Editing a nanobody against a TfoX/Sxy family protein

The target is a TfoX/Sxy family protein from Pseudomonadota, or possibly one domain of it: MANSLAGEVAYTLRGLGDVEVRRFFAGSSLRLGGVQFAFVMKGVLYLRVNDLTRGKFEDAGCKPFSYAGGDRKMTVASYYEAPADVMEDPSMLRRWVRDAHRAAIQAKSAGRRGWQRRAKRT

The starting binder is a nanobody of 122 residues: QVQLQESGGGLVQPGGSLRLSCSASGSISSVLEMGWYRQALGKQRELVANIDIYGTTEYIDSVKGRFTISRDNAKNMVYLQMNSLKPEDTAVYFCNAFIVLDLSDFDVEDYWGQGTQVTVSS

Co-folded model of the target and the binder:
């Protein structure tokens, strides 16, 4: 029986709606209602944060996603590791995902107001 | 908007070599991975080679030892060096990339080029 972390997470979250998993070689993007709220890279789930929620991740010792972009370290401050205790508790995971999804929706609203000429993508 | 443009296709004799190139242009924060797919007449599109943000590569078995994928992160370029070409390598070769336009949102989207024809015949 073979499951990916993204697929297992999507299954746990099915009560929140239809979680879309978009797979690529390095990982997966997880979306609700067309909005990315999380992704998986190298077996680690990262959840969307905002200024209201970042503190609880940092208090848990979680770090933002980062990777080497050529000669530079690229830090993605909008996504943090999900804490281990959250990953172990489906009820906590659903609550933290709700917060992540809300943060992602709010970011799209703020970004839309700031990007008047941005082309739409499908 | 993002565009992927392939080049380097053509007609070559068995045993010959070609080097395919693909450039990603547009307002891009990061290219997470790039790869090559191919579609022979009457067949489904299949993965040929892929390279991710960590430098990890994968190849289908039929091209191992003959094809080499590489990328230039500074130029957002991917290359496919194809050596010891065989008639069964004849196909349209498509560049594929998973790209993040805005690092603050880190929304991962996939893009495809229009394809370049590779024909291997005597």
């Amino acid at each position: 029986m073979a499951n990916s972390l993204a697929g297992e997470v999507a299954y746990t979250l099915r009560g929140l709606g239809d979680v879309e998993v978009r797979r690529f070689f390095a990982g997966s993007s997880l979306r609700l209602g067309g909005v990315q709220f999380a992704f998986v890279m190298k077996g680690v789930l990262y959840l969307r944060v905002n200024d209201l929620t970042r503190g609880k991740f940092e208090d848990a010792g979680c770090k933002p996603f980062s990777y080497a972009g050529g000669d530079r370290k690229m830090t993605v401050a909008s996504y943090y590791e999900a804490p281990a205790d959250v990953m172990e508790d489906p009820s906590m995971l659903r609550r933290w995902v709700r917060d992540a999804h809300r943060a992602a929706i709010q970011a799209k609203s703020a970004g839309r107001r700031g990007w008047q000429r941005r082309a739409k993508r499908t | 908007q993002v565009q992927l443009q392939e080049s380097g296709g053509g007609l070559v004799q068995p045993g010959g070599s070609l080097r395919l190139s693909c450039s990603a242009s547009g307002s891009i924060s990061s290219v997470l991975e790039m790869g090559w797919y191919r579609q022979a007449l009457g067949k489904q599109r299949e993965l040929v080679a892929n390279i991710d943000i960590y430098g990890t590569t994968e190849y289908i078995d039929s091209v191992k030892g003959r094809f080499t994928i590489s990328r230039d992160n500074a130029k957002n370029m991917v290359y496919l060096q194809m050596n010891s070409l065989k008639p069964e390598d004849t196909a349209v070769y498509f560049c594929n990339a998973f790209i993040v336009l805005d690092l603050s949102d880190f929304d991962v989207e996939d893009y495809w080029g229009q394809g370049t024809q590779v024909t291997v015949s005597s």

Positions are counted sequentially along each chain, with no antibody numbering scheme. All structures and binding effects here are a prediction model's estimates, and none has been measured.

The site on the target is mostly strands and loops. It offers the aromatics F24, F25, F39, F65, Y67 and Y79, with several arginines nearby. At the start, the binder's CDR1 and CDR2 loops gather around target F25 and Y67, while CDR3 sets F106 against a hydrophobic patch and pairs D105 with target R48. Each design is built from and compared with the best so far, the working design.

The first design is T56->S in CDR2, and predicted binding is about unchanged. Serine rests against target F25 as threonine does, so the extra methyl group seems to matter little. The starting sequence remains the working design.

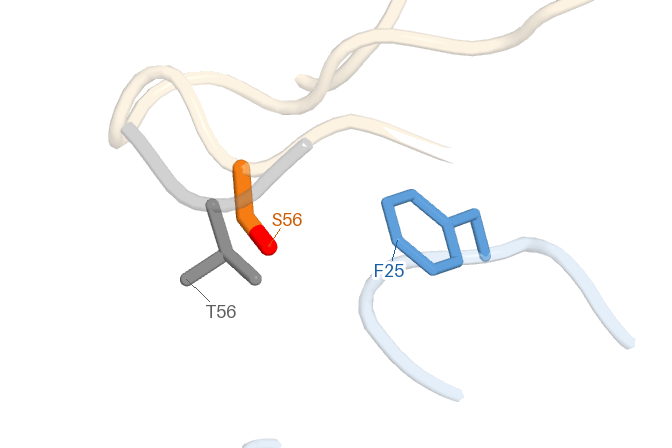
T56->S beside target F25, with the old side chain in gray, the new one in orange and the target's residues in blue. Dashes in these pictures mark polar contacts in a single prediction; the text goes by what most predictions agree on, which may be fewer bonds.

With S30->G + L103->F + S104->Y, the binder is expected to hold the target less firmly. In CDR3, F103 lies against target Y67, M74, T75 and V76, which leucine only grazes, and Y104 keeps a backbone hydrogen bond to target S78. But glycine in CDR1 gives up serine's hydrogen bond to target Y67, and the pose shifts. No single edit can be blamed, and none is kept.

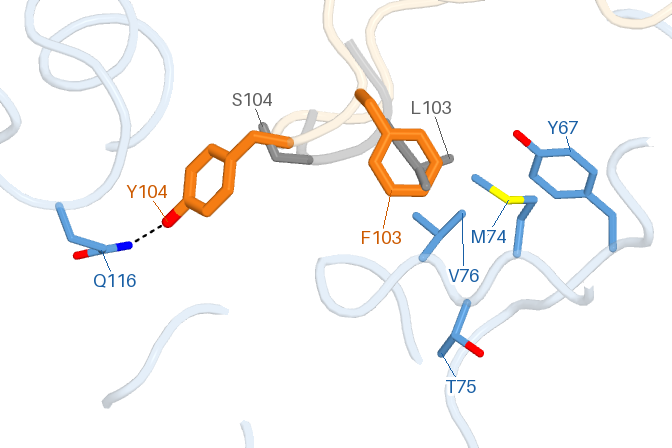
L103->F + S104->Y with target Y67, M74, T75 and V76.

Introducing F98->W into CDR3 increases predicted affinity. Phenylalanine meets only target F24, whereas the larger indole spans R23, F24 and F25, a plausible gain because a broad ring suits both aromatic neighbors and the flat end of an arginine. The pose shifts, and binder L32 trades target F24 for F25 and Y67. This becomes the working design, in which binder E33 and framework Y37 also engage target R23, and binder Y54 sits at target A68.

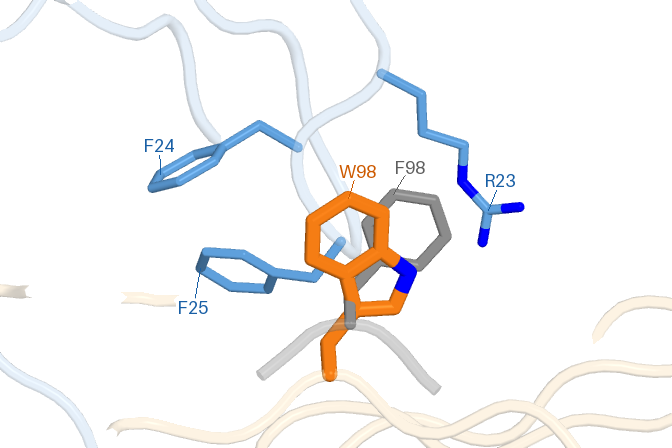
F98->W with target R23, F24 and F25.

Computed affinity after E33->V stands far below that of the working design. Valine at this CDR1 position still touches target F25, but it cannot form glutamate's salt bridge to target R23, and binder Y37 loses its hydrogen bond to the same arginine. The polar network around R23 appears to be worth a great deal, so E33 stays.

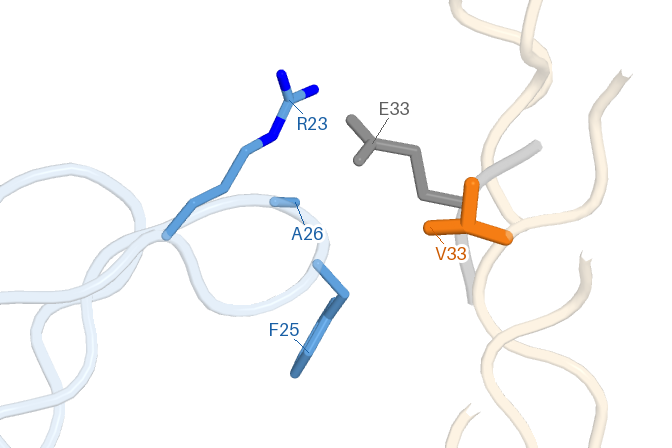
E33->V with target R23, F25 and A26.

For V100->M in CDR3, the prediction is essentially unchanged binding. Both side chains only brush target Y67, so the extra length finds no new partner. Small rearrangements elsewhere, such as binder Y54 packing against target K42 instead of A68, may cancel out. The working design keeps valine.

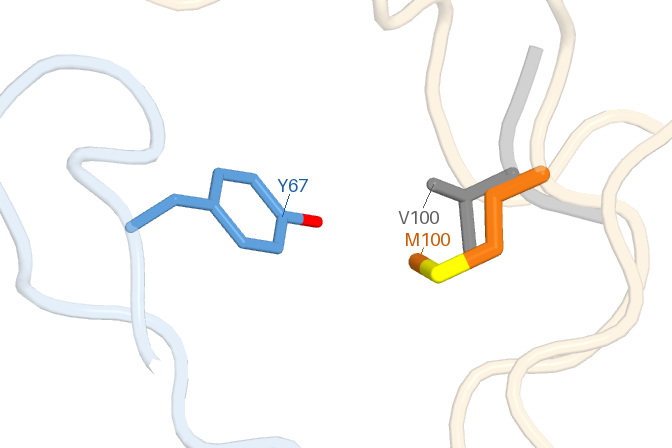
V100->M beside target Y67.

With Y54->G + S104->G + F106->Y, the modelled binder holds the target far less firmly. It adopts a different pose, in which neither glycine has a lasting contact. Binder F106 nestles among target F24, F25, F39, F65, V76 and Y79, but its replacement makes only a backbone hydrogen bond to target S78. The hydroxyl may fit that greasy patch poorly, though the glycines could also loosen their loops.

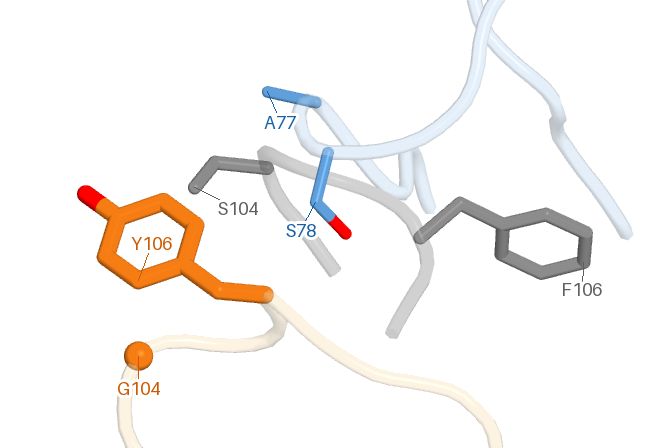
F106->Y + S104->G with target A77 and S78, the old binder laid onto the new pose.

Introducing W98->L sharply decreases predicted affinity. Leucine reaches only target F24, and as the pose shifts, binder E33 and Y37 both let go of target R23. A new salt bridge from binder D107 to target K108 does not make up the difference. Tryptophan thus seems to support the arrangement around R23 as well as making contacts of its own.

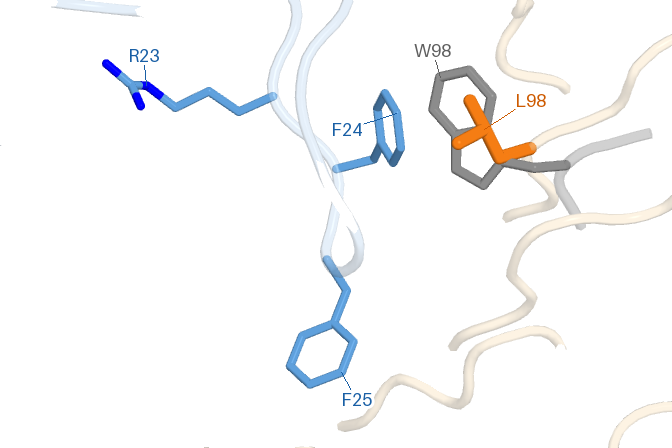
W98->L with target R23, F24 and F25.

After S30->A in CDR1, expected affinity falls far below that of the working design. Alanine still leans on target Y67 but lacks the hydroxyl that hydrogen bonds to it, and binder L103 loses its contact with that tyrosine too. So large a cost for one oxygen atom suggests that the bond helps organize this part of the interface.

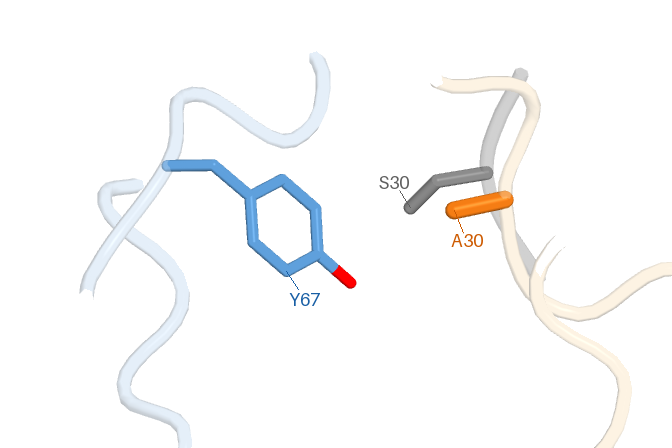
S30->A beside target Y67.

The next design is I53->M + Y54->R + V100->A, and predicted binding is greatly weakened. In CDR2, methionine preserves the contact with target Y67, but arginine finds no stable partner, losing tyrosine's packing and hydrogen bond at target A68. Binder A100 and S30 are both out of touch with target Y67. The loss at S30 echoes the previous design, although the edits' effects cannot be separated.

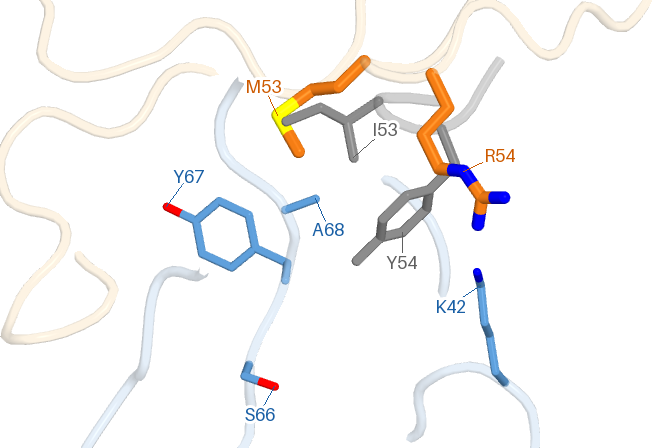
Y54->R + I53->M with target K42, S66, Y67 and A68.

With Y54->H + V100->R + S104->T, the binder is predicted to hold on far less firmly. The original residues meet target A68, Y67 (faintly) and S78, respectively. The variant cannot be placed reliably on the target, so there are no new contacts to explain the result.

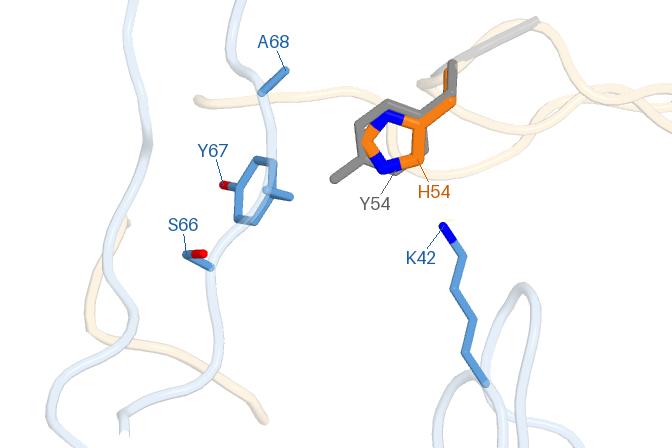
Y54->H laid onto the working design's pose, with target K42, S66, Y67 and A68.

Introducing D105->F into CDR3 decreases computed affinity. Aspartate forms a salt bridge with target R48, while phenylalanine manages a backbone hydrogen bond there and lays its ring against target A107 and R112. The added packing apparently does not repay the lost charge pair, and D105 stays.

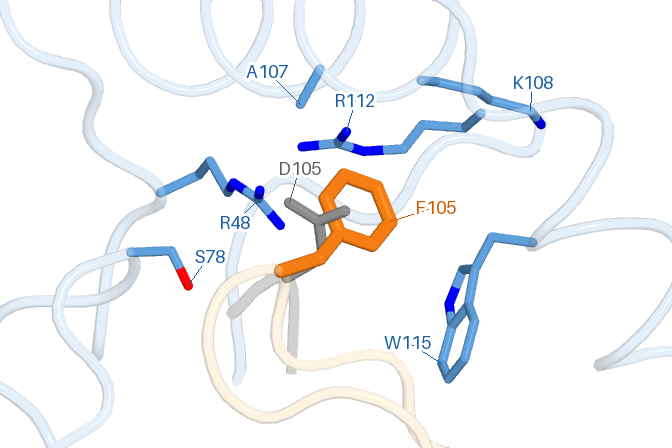
D105->F with target R48, A107 and R112.

Predicted affinity after L103->W stands below that of the working design. The indole extends this CDR3 position's reach from target Y67 to M74 and V76 as well, yet binder S30 loses its hold on Y67. A bulky ring here may disturb a more valuable neighbor, a reading compatible with the earlier design containing F103.

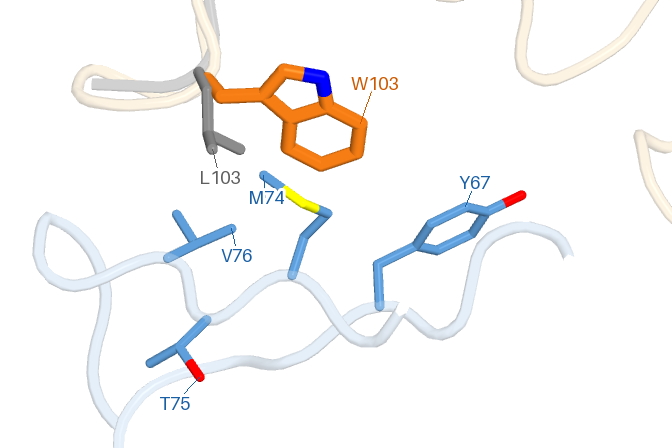
L103->W with target Y67, M74, T75 and V76.

For E33->D + I53->M + F106->R, the prediction is much weaker binding. No trustworthy pose emerges, leaving only chemical inference. Aspartate shortens the acid that reaches target R23, and arginine brings a charge to the hydrophobic patch that binder F106 occupies. Either could be costly, and a contribution from methionine cannot be excluded.

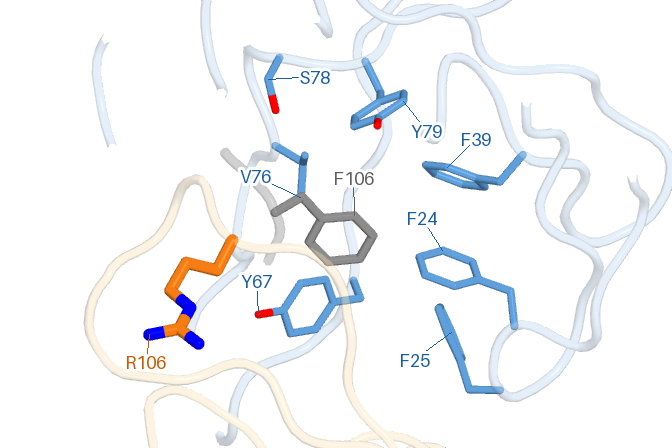
F106->R laid onto the working design's pose, with target F24, F25, F39, V76 and Y79.

With E33->V + I53->W + S104->Y, the binder is expected to grip the target far less firmly. Its W53 spreads over target F25, M41, F65, Y67 and A68, where isoleucine meets only Y67, and its Y104 retains the backbone bond to target S78. However, V33 again forfeits the salt bridge to target R23. That edit is very damaging alone and could account for this result.

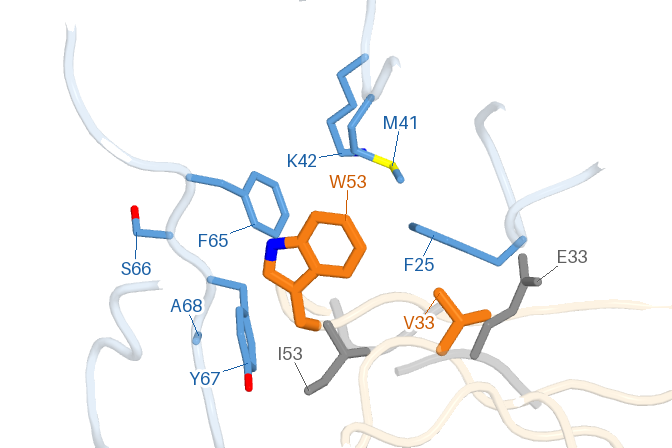
I53->W + E33->V with target F25, M41, F65, Y67 and A68.

Introducing L32->I + S104->P + D105->E greatly decreases modelled affinity. In CDR1, isoleucine keeps target Y67 but loses F25. Proline, which restricts the backbone and has no amide hydrogen, drops the bond to target S78, and glutamate hardly reaches target R48 despite keeping the charge. The pose shifts and binder E33, Y37 and W98 all part from target R23, so the harm may have several sources.

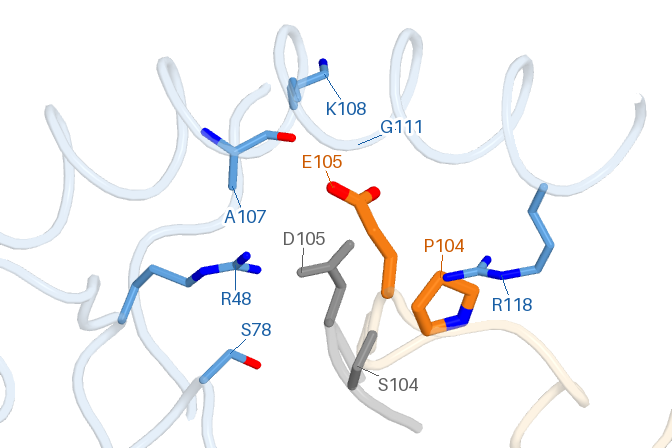
D105->E + S104->P with target R48, S78, A107 and K108.

Computed affinity after Y54->F + T56->N + W98->Q lies far below that of the working design. Binder F54 moves from target A68 to F25 and Y67, and position 56 has no steady partner before or after. Glutamine only skims target F25, abandoning the indole's broad coverage. Given W98->L, losing tryptophan is the likeliest cause, though this design does not isolate it.

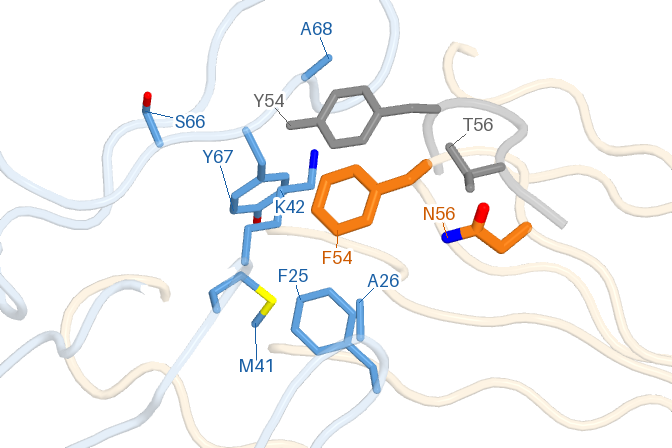
Y54->F + T56->N with target F25, Y67 and A68.

Next comes E33->K, and predicted binding is severely weakened. The variant settles into no dependable pose. Lysine puts a positive charge where glutamate pairs with target R23, presumably turning attraction into repulsion. Together with E33->V, this points to a need for negative charge here.

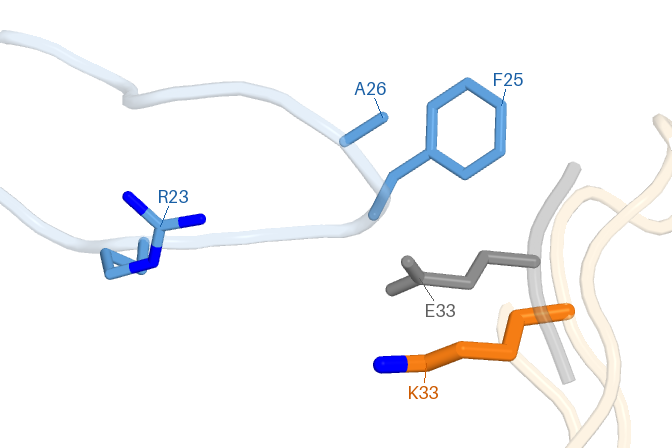
E33->K with target R23, F25 and A26.

With I53->V + Y54->F + S104->A, the binder is predicted to hold the target more firmly. Its V53 touches target F25 as well as Y67. Its F54, lacking tyrosine's hydroxyl, gives up the hydrogen bond to the backbone of target A68 and settles against M41, K42 and F65, while binder D52 picks up target A26. Alanine preserves the backbone bond to target S78. A snugger hydrophobic fit for CDR2 is a reasonable explanation, but the credit belongs to the edits as a set, and all are carried forward.

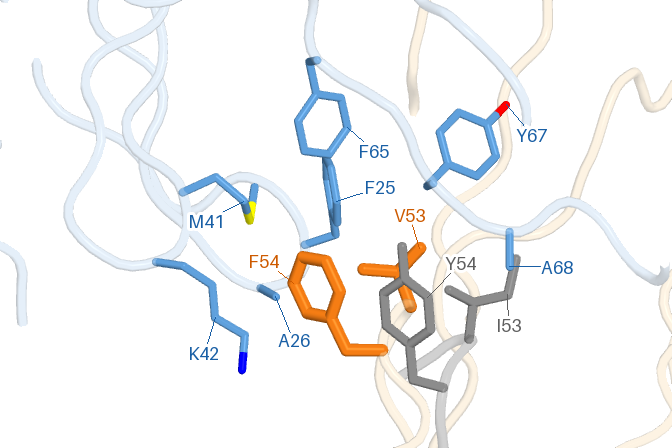
Y54->F + I53->V with target F25, M41, K42, F65 and Y67.

The best design overall carries I53->V + Y54->F + F98->W + S104->A. Its predicted binding is far better than the starting nanobody's, and its interface is modelled with confidence.

Its sequence is: QVQLQESGGGLVQPGGSLRLSCSASGSISSVLEMGWYRQALGKQRELVANIDVFGTTEYIDSVKGRFTISRDNAKNMVYLQMNSLKPEDTAVYFCNAWIVLDLADFDVEDYWGQGTQVTVSS

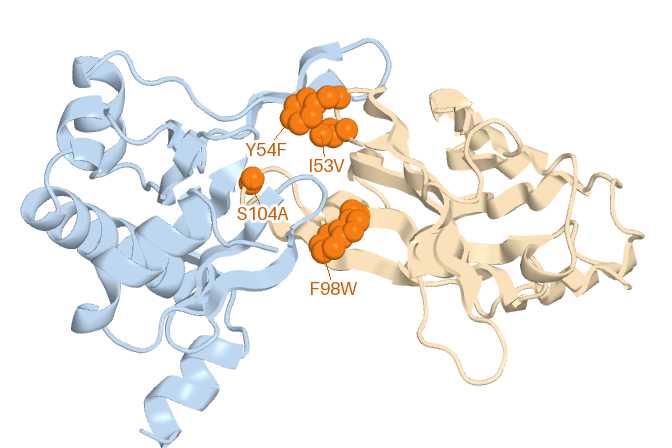
The whole final complex, with the target in pale blue, the binder in pale orange and the side chains that differ from the start as orange spheres.

Against this target, the predictions favor a binder that covers the aromatic surface while keeping a few well-placed polar partners. The main packing comes from a tryptophan at binder position 98, across target R23, F24 and F25, and a phenylalanine at 106, in the patch around target F39, F65 and Y79, though 106 is only ever changed alongside other positions. The favored polar partners are glutamate at 33 for target R23, aspartate at 105 for target R48 and serine at 30 for target Y67. Valine at 53 and phenylalanine at 54 do well in combination with alanine at 104, a position that meets target S78 through its backbone.

The predictions argue against removing or reversing those charges, dropping the hydroxyl at 30 and shrinking the ring at 98. With less certainty, since the evidence comes from combined edits, they also disfavor glycine or proline at 104 and polar or charged groups at 106. Extra bulk, as at 103 or 105, is best avoided when the new packing costs an existing hydrogen bond or salt bridge.